# Side-chain replacements in a minibinder against a *Dysgonomonas* repeat protein

## The starting interface

The starting design is a 65-residue minibinder that rests two helices against a tetratricopeptide repeat-containing protein from *Dysgonomonas macrotermitis*, possibly a single domain of it. All structures and effects on binding are computed, not measured.

Target sequence: MEKYFTLDQINEYNRHLEDLETQIEHSESKEPYSSFHYYLYSKLTEINNLKSDNPSLELVAARIYSLIAGYDREYPAIYNNLGCVLFRFAKFTNDFTDYNEEIKQLLFKSEEMSNQIAAYNLACYYSFINRKEESLKWLRLMASKSYNKPTTTIDREMLENDSDFNNIKYEPEFGEFLEKYYSHASVSD

Starting binder: RELNEFDYIYLSAARRYLRKLLERGRREEAREFLEIHGRFTVRNDEGVVELARKYGLEEFIERFR

The predicted pose of the binder on its target:
């Protein structure tokens, strides 16, 4: 994986940031589907597709999400998404001590707004930093709490295959959690 | 425009990363950081300006302020 930007990447991201600054200077729009918002989301997609572990690139994503959150602060998904970007950034820098509080507060806020995936991501976070008991607490809450915005994509396969759970997935308590909330057999079998 | 809570989350993360790059002697990565992030960070965070001065990167202050 590359540690340095190419000249073309630098020029492209400078153009993005110039466009952002210009939009901010002229922006009176809080429209959720404005061309500015679609532009921002297209750039997030581009960054995700690069599959780079470059922390400066994750900070571009964090900048974009922080701007979106300024417009869409009533959407719980935005808090989750910024928290996840900072979580990836902390992974790539191997430095959680400076960012732990921000990651947690963003994910807590999203979960308080009834976003089920934020509970999932809190479980990922605590597993990654080797806090098994906290991780399992969030997994159980994610699976048992009634959420206004449930996530239909959280299933057993997702839980078993997510590398963020590598620190706890072979512990007996993780298997017990899966059997209680995500068992293989339906009632009929 | 007026900076909000989310702008400060970004700025704090960016400044801390730049500081660590510079303290660890990773000067080329710090220059890449400032090529991408300097327009917003140098303009809006005196801590980034102080780091740039301390480590001889004043060209970015001149360029973005």
């Amino acid at each position: 994986m590359e540690k340095y930007f190419t000249l073309d990447q630098i020029n492209e991201y400078n153009r993005h940031l110039e466009d952002l600054e210009t939009q901010i200077e002229h922006s009176e729009s809080k429209e959720p589907y404005s061309s500015f918002h679609y532009y921002l989301y297209s750039k997030l997609t581009e960054i995700n597709n690069l599959k780079s572990d470059n922390p400066s690139l994750e900070l571009v994503a964090a900048r974009i999400y922080s701007l979106i959150a300024g417009y869409d602060r009533e959407y719980p998904a935005i808090y989750n998404n910024l928290g996840c970007v900072l979580f990836r950034f902390a992974k790539f820098t191997n430095d959680f001590t400076d960012y732990n509080e921000e990651i947690k507060q963003l994910l807590f806020k999203s979960e308080e707004m009834s976003n089920q995936i934020a509970a999932y991501n809190l479980a990922c976070y605590y597993s990654f930093i080797n806090r098994k008991e906290e991780s399992l607490k969030w997994l159980r809450l994610m699976a048992s709490k009634s959420y206004n915005k449930p996530t239909t994509t959280i299933d057993r396969e997702m839980l078993e295959n997510d590398s963020d759970f590598n620190n706890i997935k072979y512990e007996p308590e993780f298997g017990e959690f899966l059997e209680k909330y995500y068992s293989h057999a339906s009632v009929s079998d | 425009r007026e900076l909000n809570e989310f702008d400060y989350i970004y700025l704090s993360a960016a400044r801390r990363y730049l500081r660590k790059l510079l303290e660890r002697g990773r000067r080329e990565e710090a220059r890449e950081f400032l090529e991408i992030h300097g327009r917003f960070t140098v303009r809006n965070d005196e801590g980034v300006v102080e780091l740039a001065r301390k480590y001889g990167l004043e060209e970015f202050i001149e360029r973005f302020r």

Binder helix 1 lays Phe6, Tyr10, Ala13 and Tyr17 across a surface that includes target Tyr79, Leu59, Tyr99 and Phe89. Alongside them, binder Asp7 pairs with target Arg63, while binder Arg16 and Lys20 meet an acidic patch of target Asp95, Asp98 and Glu102. Helix 2 sets Ile36 against target Phe5 and Ile10, His37 against target Leu59 and Val60, and Phe40 against target Arg63.

Each round modifies the template, meaning the best design so far. Replacements always refer to binder positions.

## Aromatic contacts on both helices

Round 1 introduces F40M, which is predicted to bind worse. Methionine still lies against target Arg63, while binder Phe6 loses target Arg73 and new hydrogen bonds form to target Ser66. A flat ring may cover the arginine better than a flexible chain does, although the contacts do not establish this.

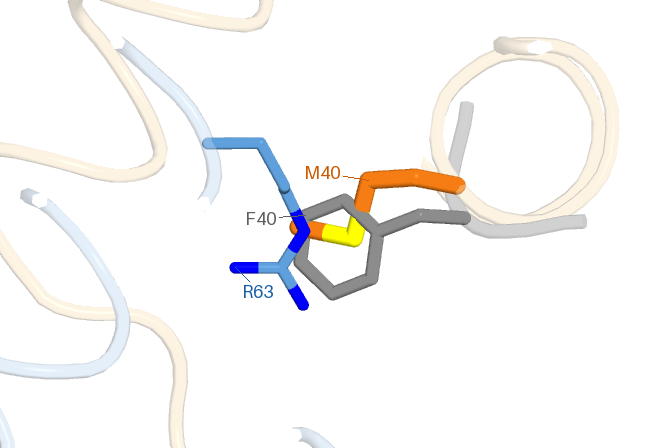
F40M is shown beside target Arg63, with the old side chain in gray, the new one in orange and the target in blue. The close-ups each come from a single predicted structure, whose polar contacts are dashed; some don't hold up in repeat predictions, and the text doesn't count them.

In round 2, Y17F is disfavored by the calculation. Without its hydroxyl, the ring keeps target Pro55, Phe89 and Thr93 but loses Leu59. Tyrosine's extra reach and polar tip may suit this partly polar site.

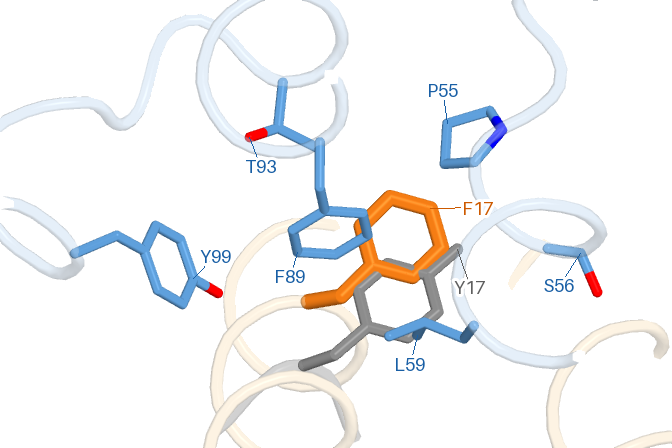
Y17F is shown among target Pro55, Leu59, Phe89 and Thr93.

Round 3 combines F6Y and F40W, and the pair is predicted to bind better. Binder Tyr6 retains target Ser66, Ala69 and Tyr79, exchanging Gly70 and Arg73 for Leu106. Binder Trp40 keeps target Arg63 and extends to Leu17 and Glu21. Broader aromatic coverage is a plausible cause, but neither replacement is tested alone. Both enter the template.

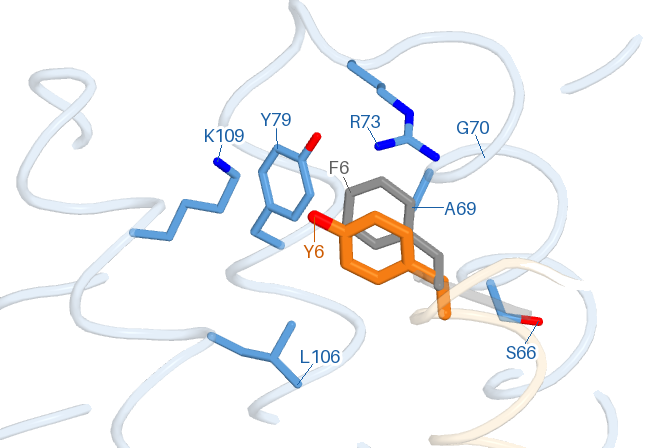
F6Y is shown with target Ser66, Ala69, Tyr79 and Leu106.

Y17A and E28N, paired in round 4, are strongly disfavored. Of the target residues around the former ring, binder Ala17 reaches only Phe89. Binder Asn28 gives up a marginal contact with target Tyr4, and binder Trp40 loses target Leu17. Removal of the ring is the likelier cause, since position 28 is peripheral.

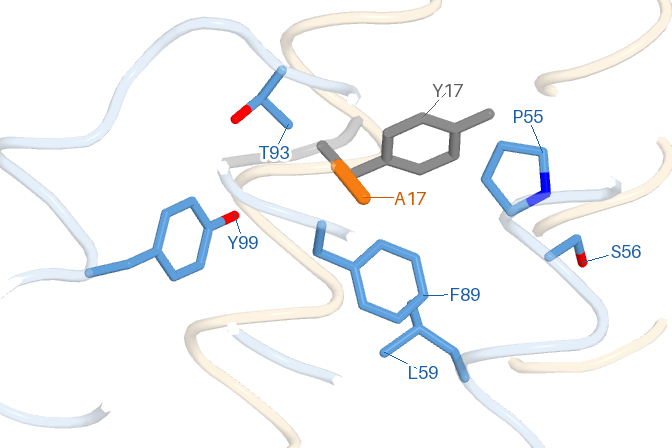
Y17A is shown near target Pro55, Leu59, Phe89 and Thr93.

## The polar rim

Round 5 tests R24K, which leaves predicted binding essentially unchanged. The arginine only grazes target Thr93, and the lysine finds no lasting partner, although binder Lys20 gains a hydrogen bond to that threonine's backbone. Either positive side chain seems acceptable here, and the template keeps Arg24.

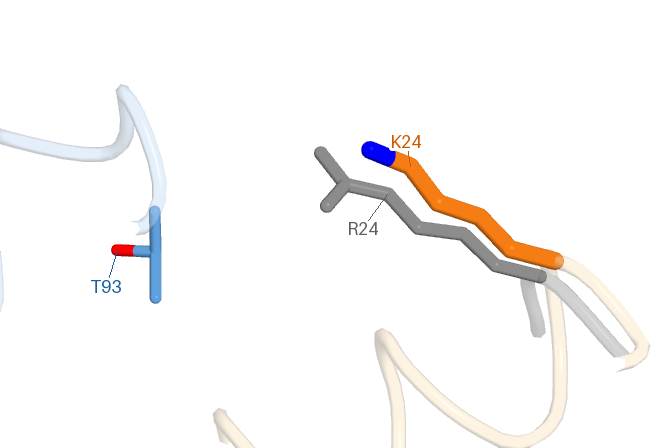
R24K is shown next to target Thr93.

The calculation is also indifferent to E32I in round 6. Binder Glu32 rests on target Tyr4 and hydrogen-bonds to target Asn54, whereas isoleucine merely brushes target Met1. The glutamate's contacts appear to add little, perhaps because water competes for polar groups at the rim. The replacement is not retained.

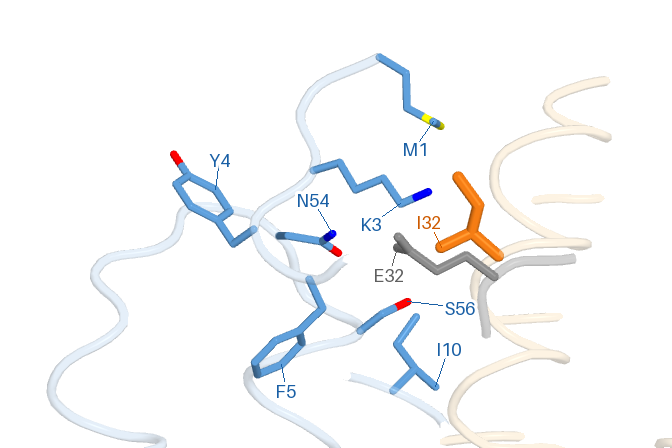
E32I is shown with target Met1, Tyr4 and Asn54.

## The middle of helix 1

Round 7 pairs A13L with A14S and is predicted to bind worse. Binder Leu13 reaches target Leu59 and Leu86, but the backbone hydrogen bond from position 13 to target Tyr99 disappears. Position 14 stays at the fringe of target Leu59. Leucine may fit awkwardly, or serine may weaken the helix; the pair leaves both possibilities open.

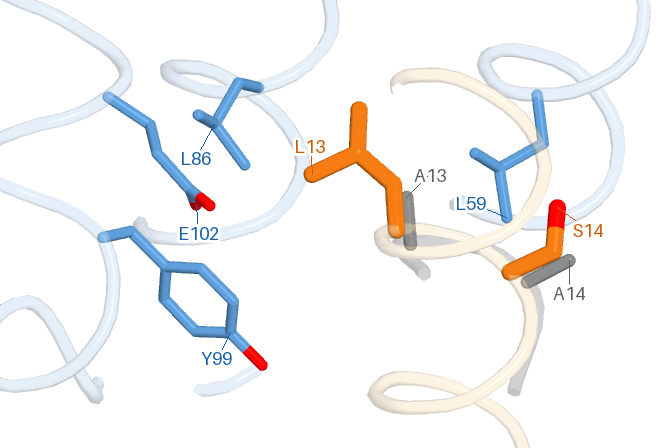
A13L and A14S are shown with target Leu59, Leu86, Tyr99 and Glu102.

In round 8, A13V is favored by the calculation and joins the template. Valine also gives up the backbone hydrogen bond, but it nestles against target Phe89, Tyr99 and Glu102. Its compact branched side chain probably fills space that alanine leaves open. Nearby salt bridges rearrange: binder Lys20 takes over target Asp98 from binder Arg16, and binder Arg24 pairs with target Asp95. Binder Tyr17 loses target Leu59, so that loss alone is unlikely to explain round 2.

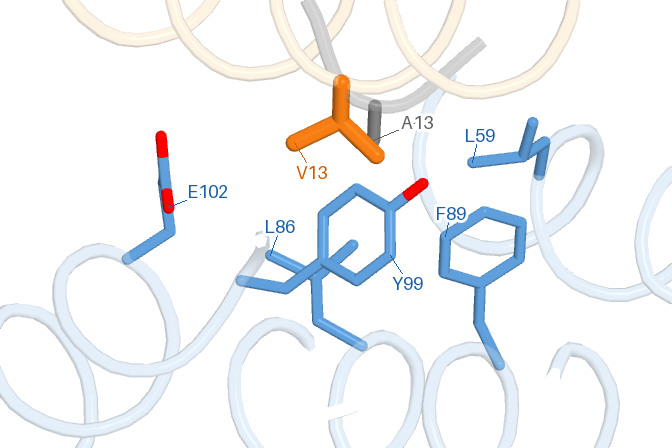
A13V is shown among target Phe89, Tyr99 and Glu102.

Round 9 brings Y10K and E35M, which together are predicted to bind much worse. Where binder Tyr10 lies against target Arg63, lysine places a positive charge beside it, despite gaining a hydrogen bond to target Ser66. Position 35 loses its contacts with target Ile10 and Asn14, and the salt bridges of binder Lys20 and Arg24 also vanish. Charge repulsion is a likely contributor, though it cannot be separated from these losses.

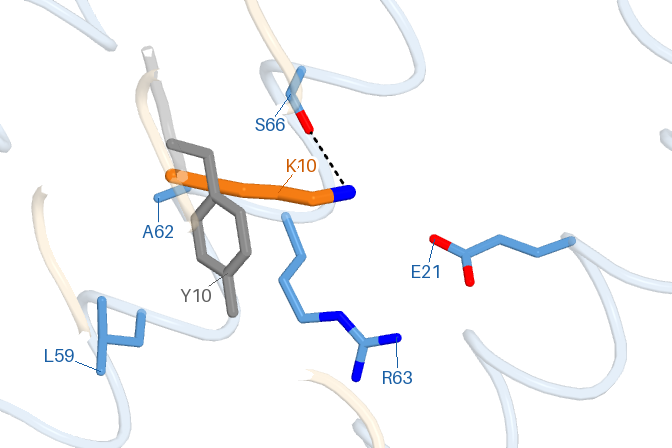
Y10K is shown with target Ala62, Arg63 and Ser66.

## The start of helix 1 and the face of helix 2

With Y6A and H37F in round 10, predicted binding stays about level. Binder Ala6 keeps only target Ser66, while neighboring binder residues pick up target Ala69 and Gln105. Binder Phe37 lacks histidine's hydrogen bond to the backbone of target Ser56 but covers that residue, Leu59 and Val60. Both replacements may be tolerated, or a gain may offset a loss. Neither is carried forward.

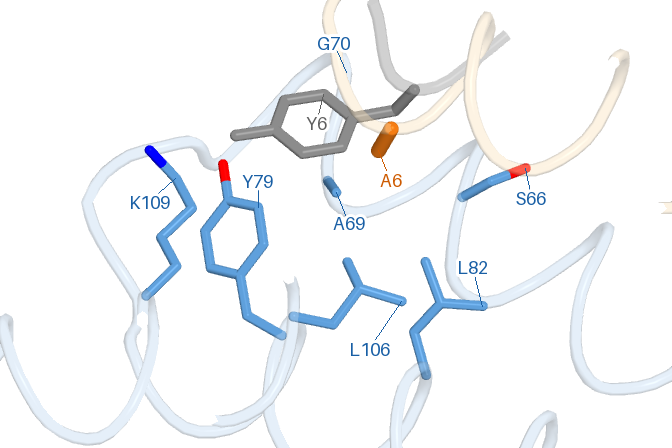
Y6A is shown near target Ser66, Ala69, Tyr79 and Leu106.

Round 11 introduces E5D and I9P, a combination the calculation strongly disfavors. Position 5 remains in marginal contact with target Arg73, and proline touches target Glu102 and Leu106 as isoleucine does. The contacts do not explain the result. Proline lacks the backbone amide hydrogen used in helical bonding, so destabilization of helix 1 is a reasonable inference.

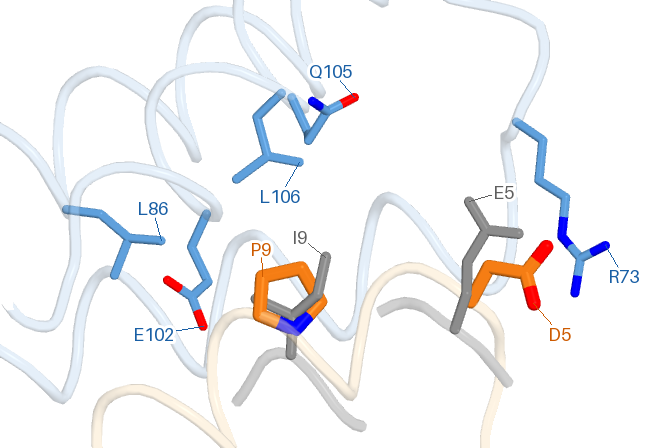
I9P and E5D are shown with target Arg73, Glu102 and Leu106.

H37R, in round 12, is predicted to bind worse. Arginine abandons target Ser56, Leu59 and Val60 and turns toward target Asn14, Leu17 and Glu21. It gains a hydrogen bond and a salt bridge there but comes close to the positive charge of target Arg63. The new interactions apparently fail to repay the repulsion and the vacated nonpolar patch.

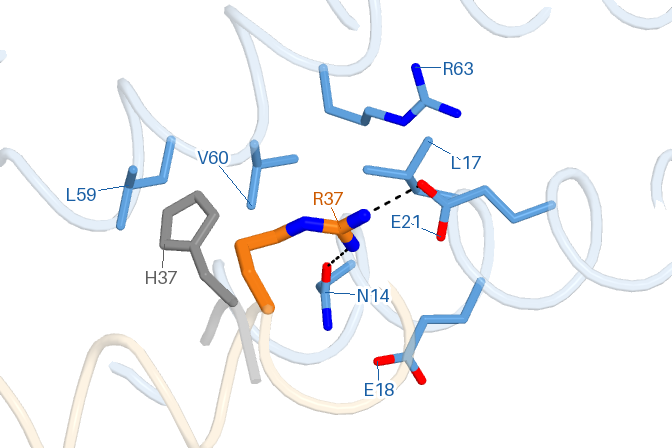
H37R is shown with target Asn14, Glu21, Leu59, Val60 and Arg63.

Round 13 tests F33W with I36L, and the calculation disfavors the pair. Tryptophan engages target Leu59 more fully than phenylalanine does. Binder Leu36, however, keeps target Ile10 while losing Phe5, and binder Arg39 no longer lies against target Glu18. Isoleucine's shape may suit this patch better, or the larger ring may disturb the seating of helix 2.

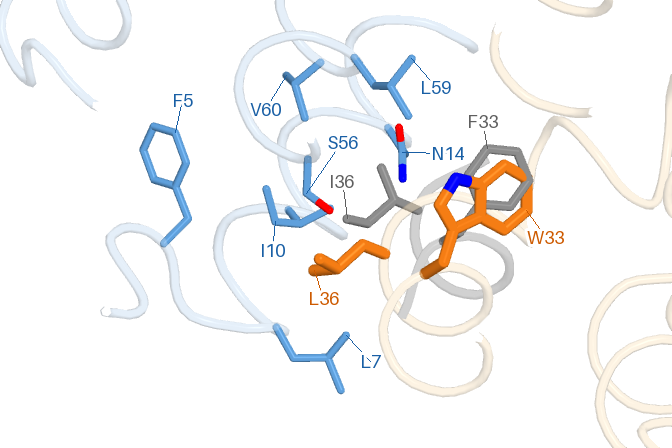
I36L and F33W are shown with target Phe5, Ile10 and Leu59.

In round 14, N4T and R39K together are predicted to bind better, and both pass into the template. Binder Thr4 settles against target Gly70, which asparagine only skims, and the backbone of binder Tyr6 gains a hydrogen bond to target Ser66. Binder Lys39 preserves the salt bridge to target Glu18. The changes suggest a closer fit at the start of helix 1, but either replacement could contribute.

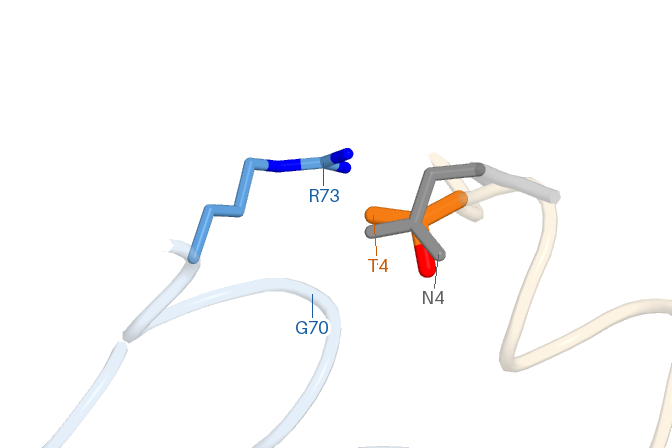
N4T is shown beside target Gly70 and Arg73.

Round 15 combines F33Y and I36Y, which are predicted to bind much worse. Binder Tyr33 engages target Leu59, and binder Tyr36 adds target Ser56 to the existing contacts with Phe5 and Ile10. Meanwhile, binder Asp7 loses its salt bridge to target Arg63. The added bulk may shift the binder enough to break this pairing, even as it creates new contacts.

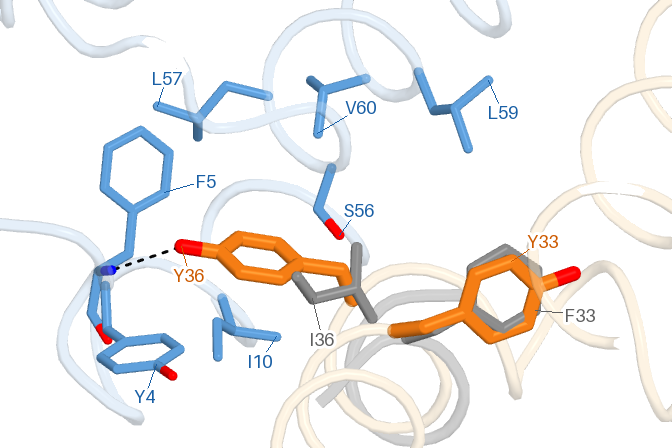
I36Y and F33Y are shown with target Phe5, Ile10, Ser56 and Leu59.

## The interface as a whole

The best design is the template from round 14. It carries N4T, F6Y, A13V, R39K and F40W, has a confidently modelled interface, and is predicted to bind much better than the starting design.

Final binder: RELTEYDYIYLSVARRYLRKLLERGRREEAREFLEIHGKWTVRNDEGVVELARKYGLEEFIERFR

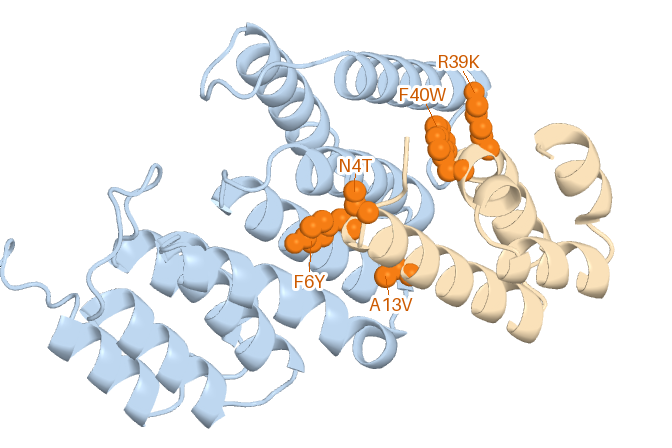
The final complex is shown with the target in pale blue, the binder in pale orange and the side chains that differ from the start as orange spheres.

On binder helix 1, the predictions favor a compact valine at position 13 against target Phe89 and Tyr99, and tyrosine at 17 against target Pro55, Phe89 and Thr93. Both preferences have support from single replacements. Paired replacements point less directly to threonine at 4 and to tyrosine at 10 beside target Arg63. Tyrosine at 6 fits well but may be dispensable.

On helix 2, the favored arrangement has isoleucine at 36 against target Phe5 and Ile10, a ring such as histidine at 37 over target Leu59 and Val60, and a large aromatic at 40 beside target Arg63. Complementary charges surround these contacts: binder Asp7 faces target Arg63, binder Lys39 faces target Glu18, and binder Arg16, Lys20 and Arg24 line the acidic patch. Rim positions 24 and 32 tolerate the replacements tried.

The predictions argue against adding positive charge near target Arg63 at positions 10 or 37, placing proline within helix 1, removing the ring at 17, or enlarging 33 and 36 together. Several disfavored designs gain contacts, so a match of shape and charge appears to matter more than added contact alone.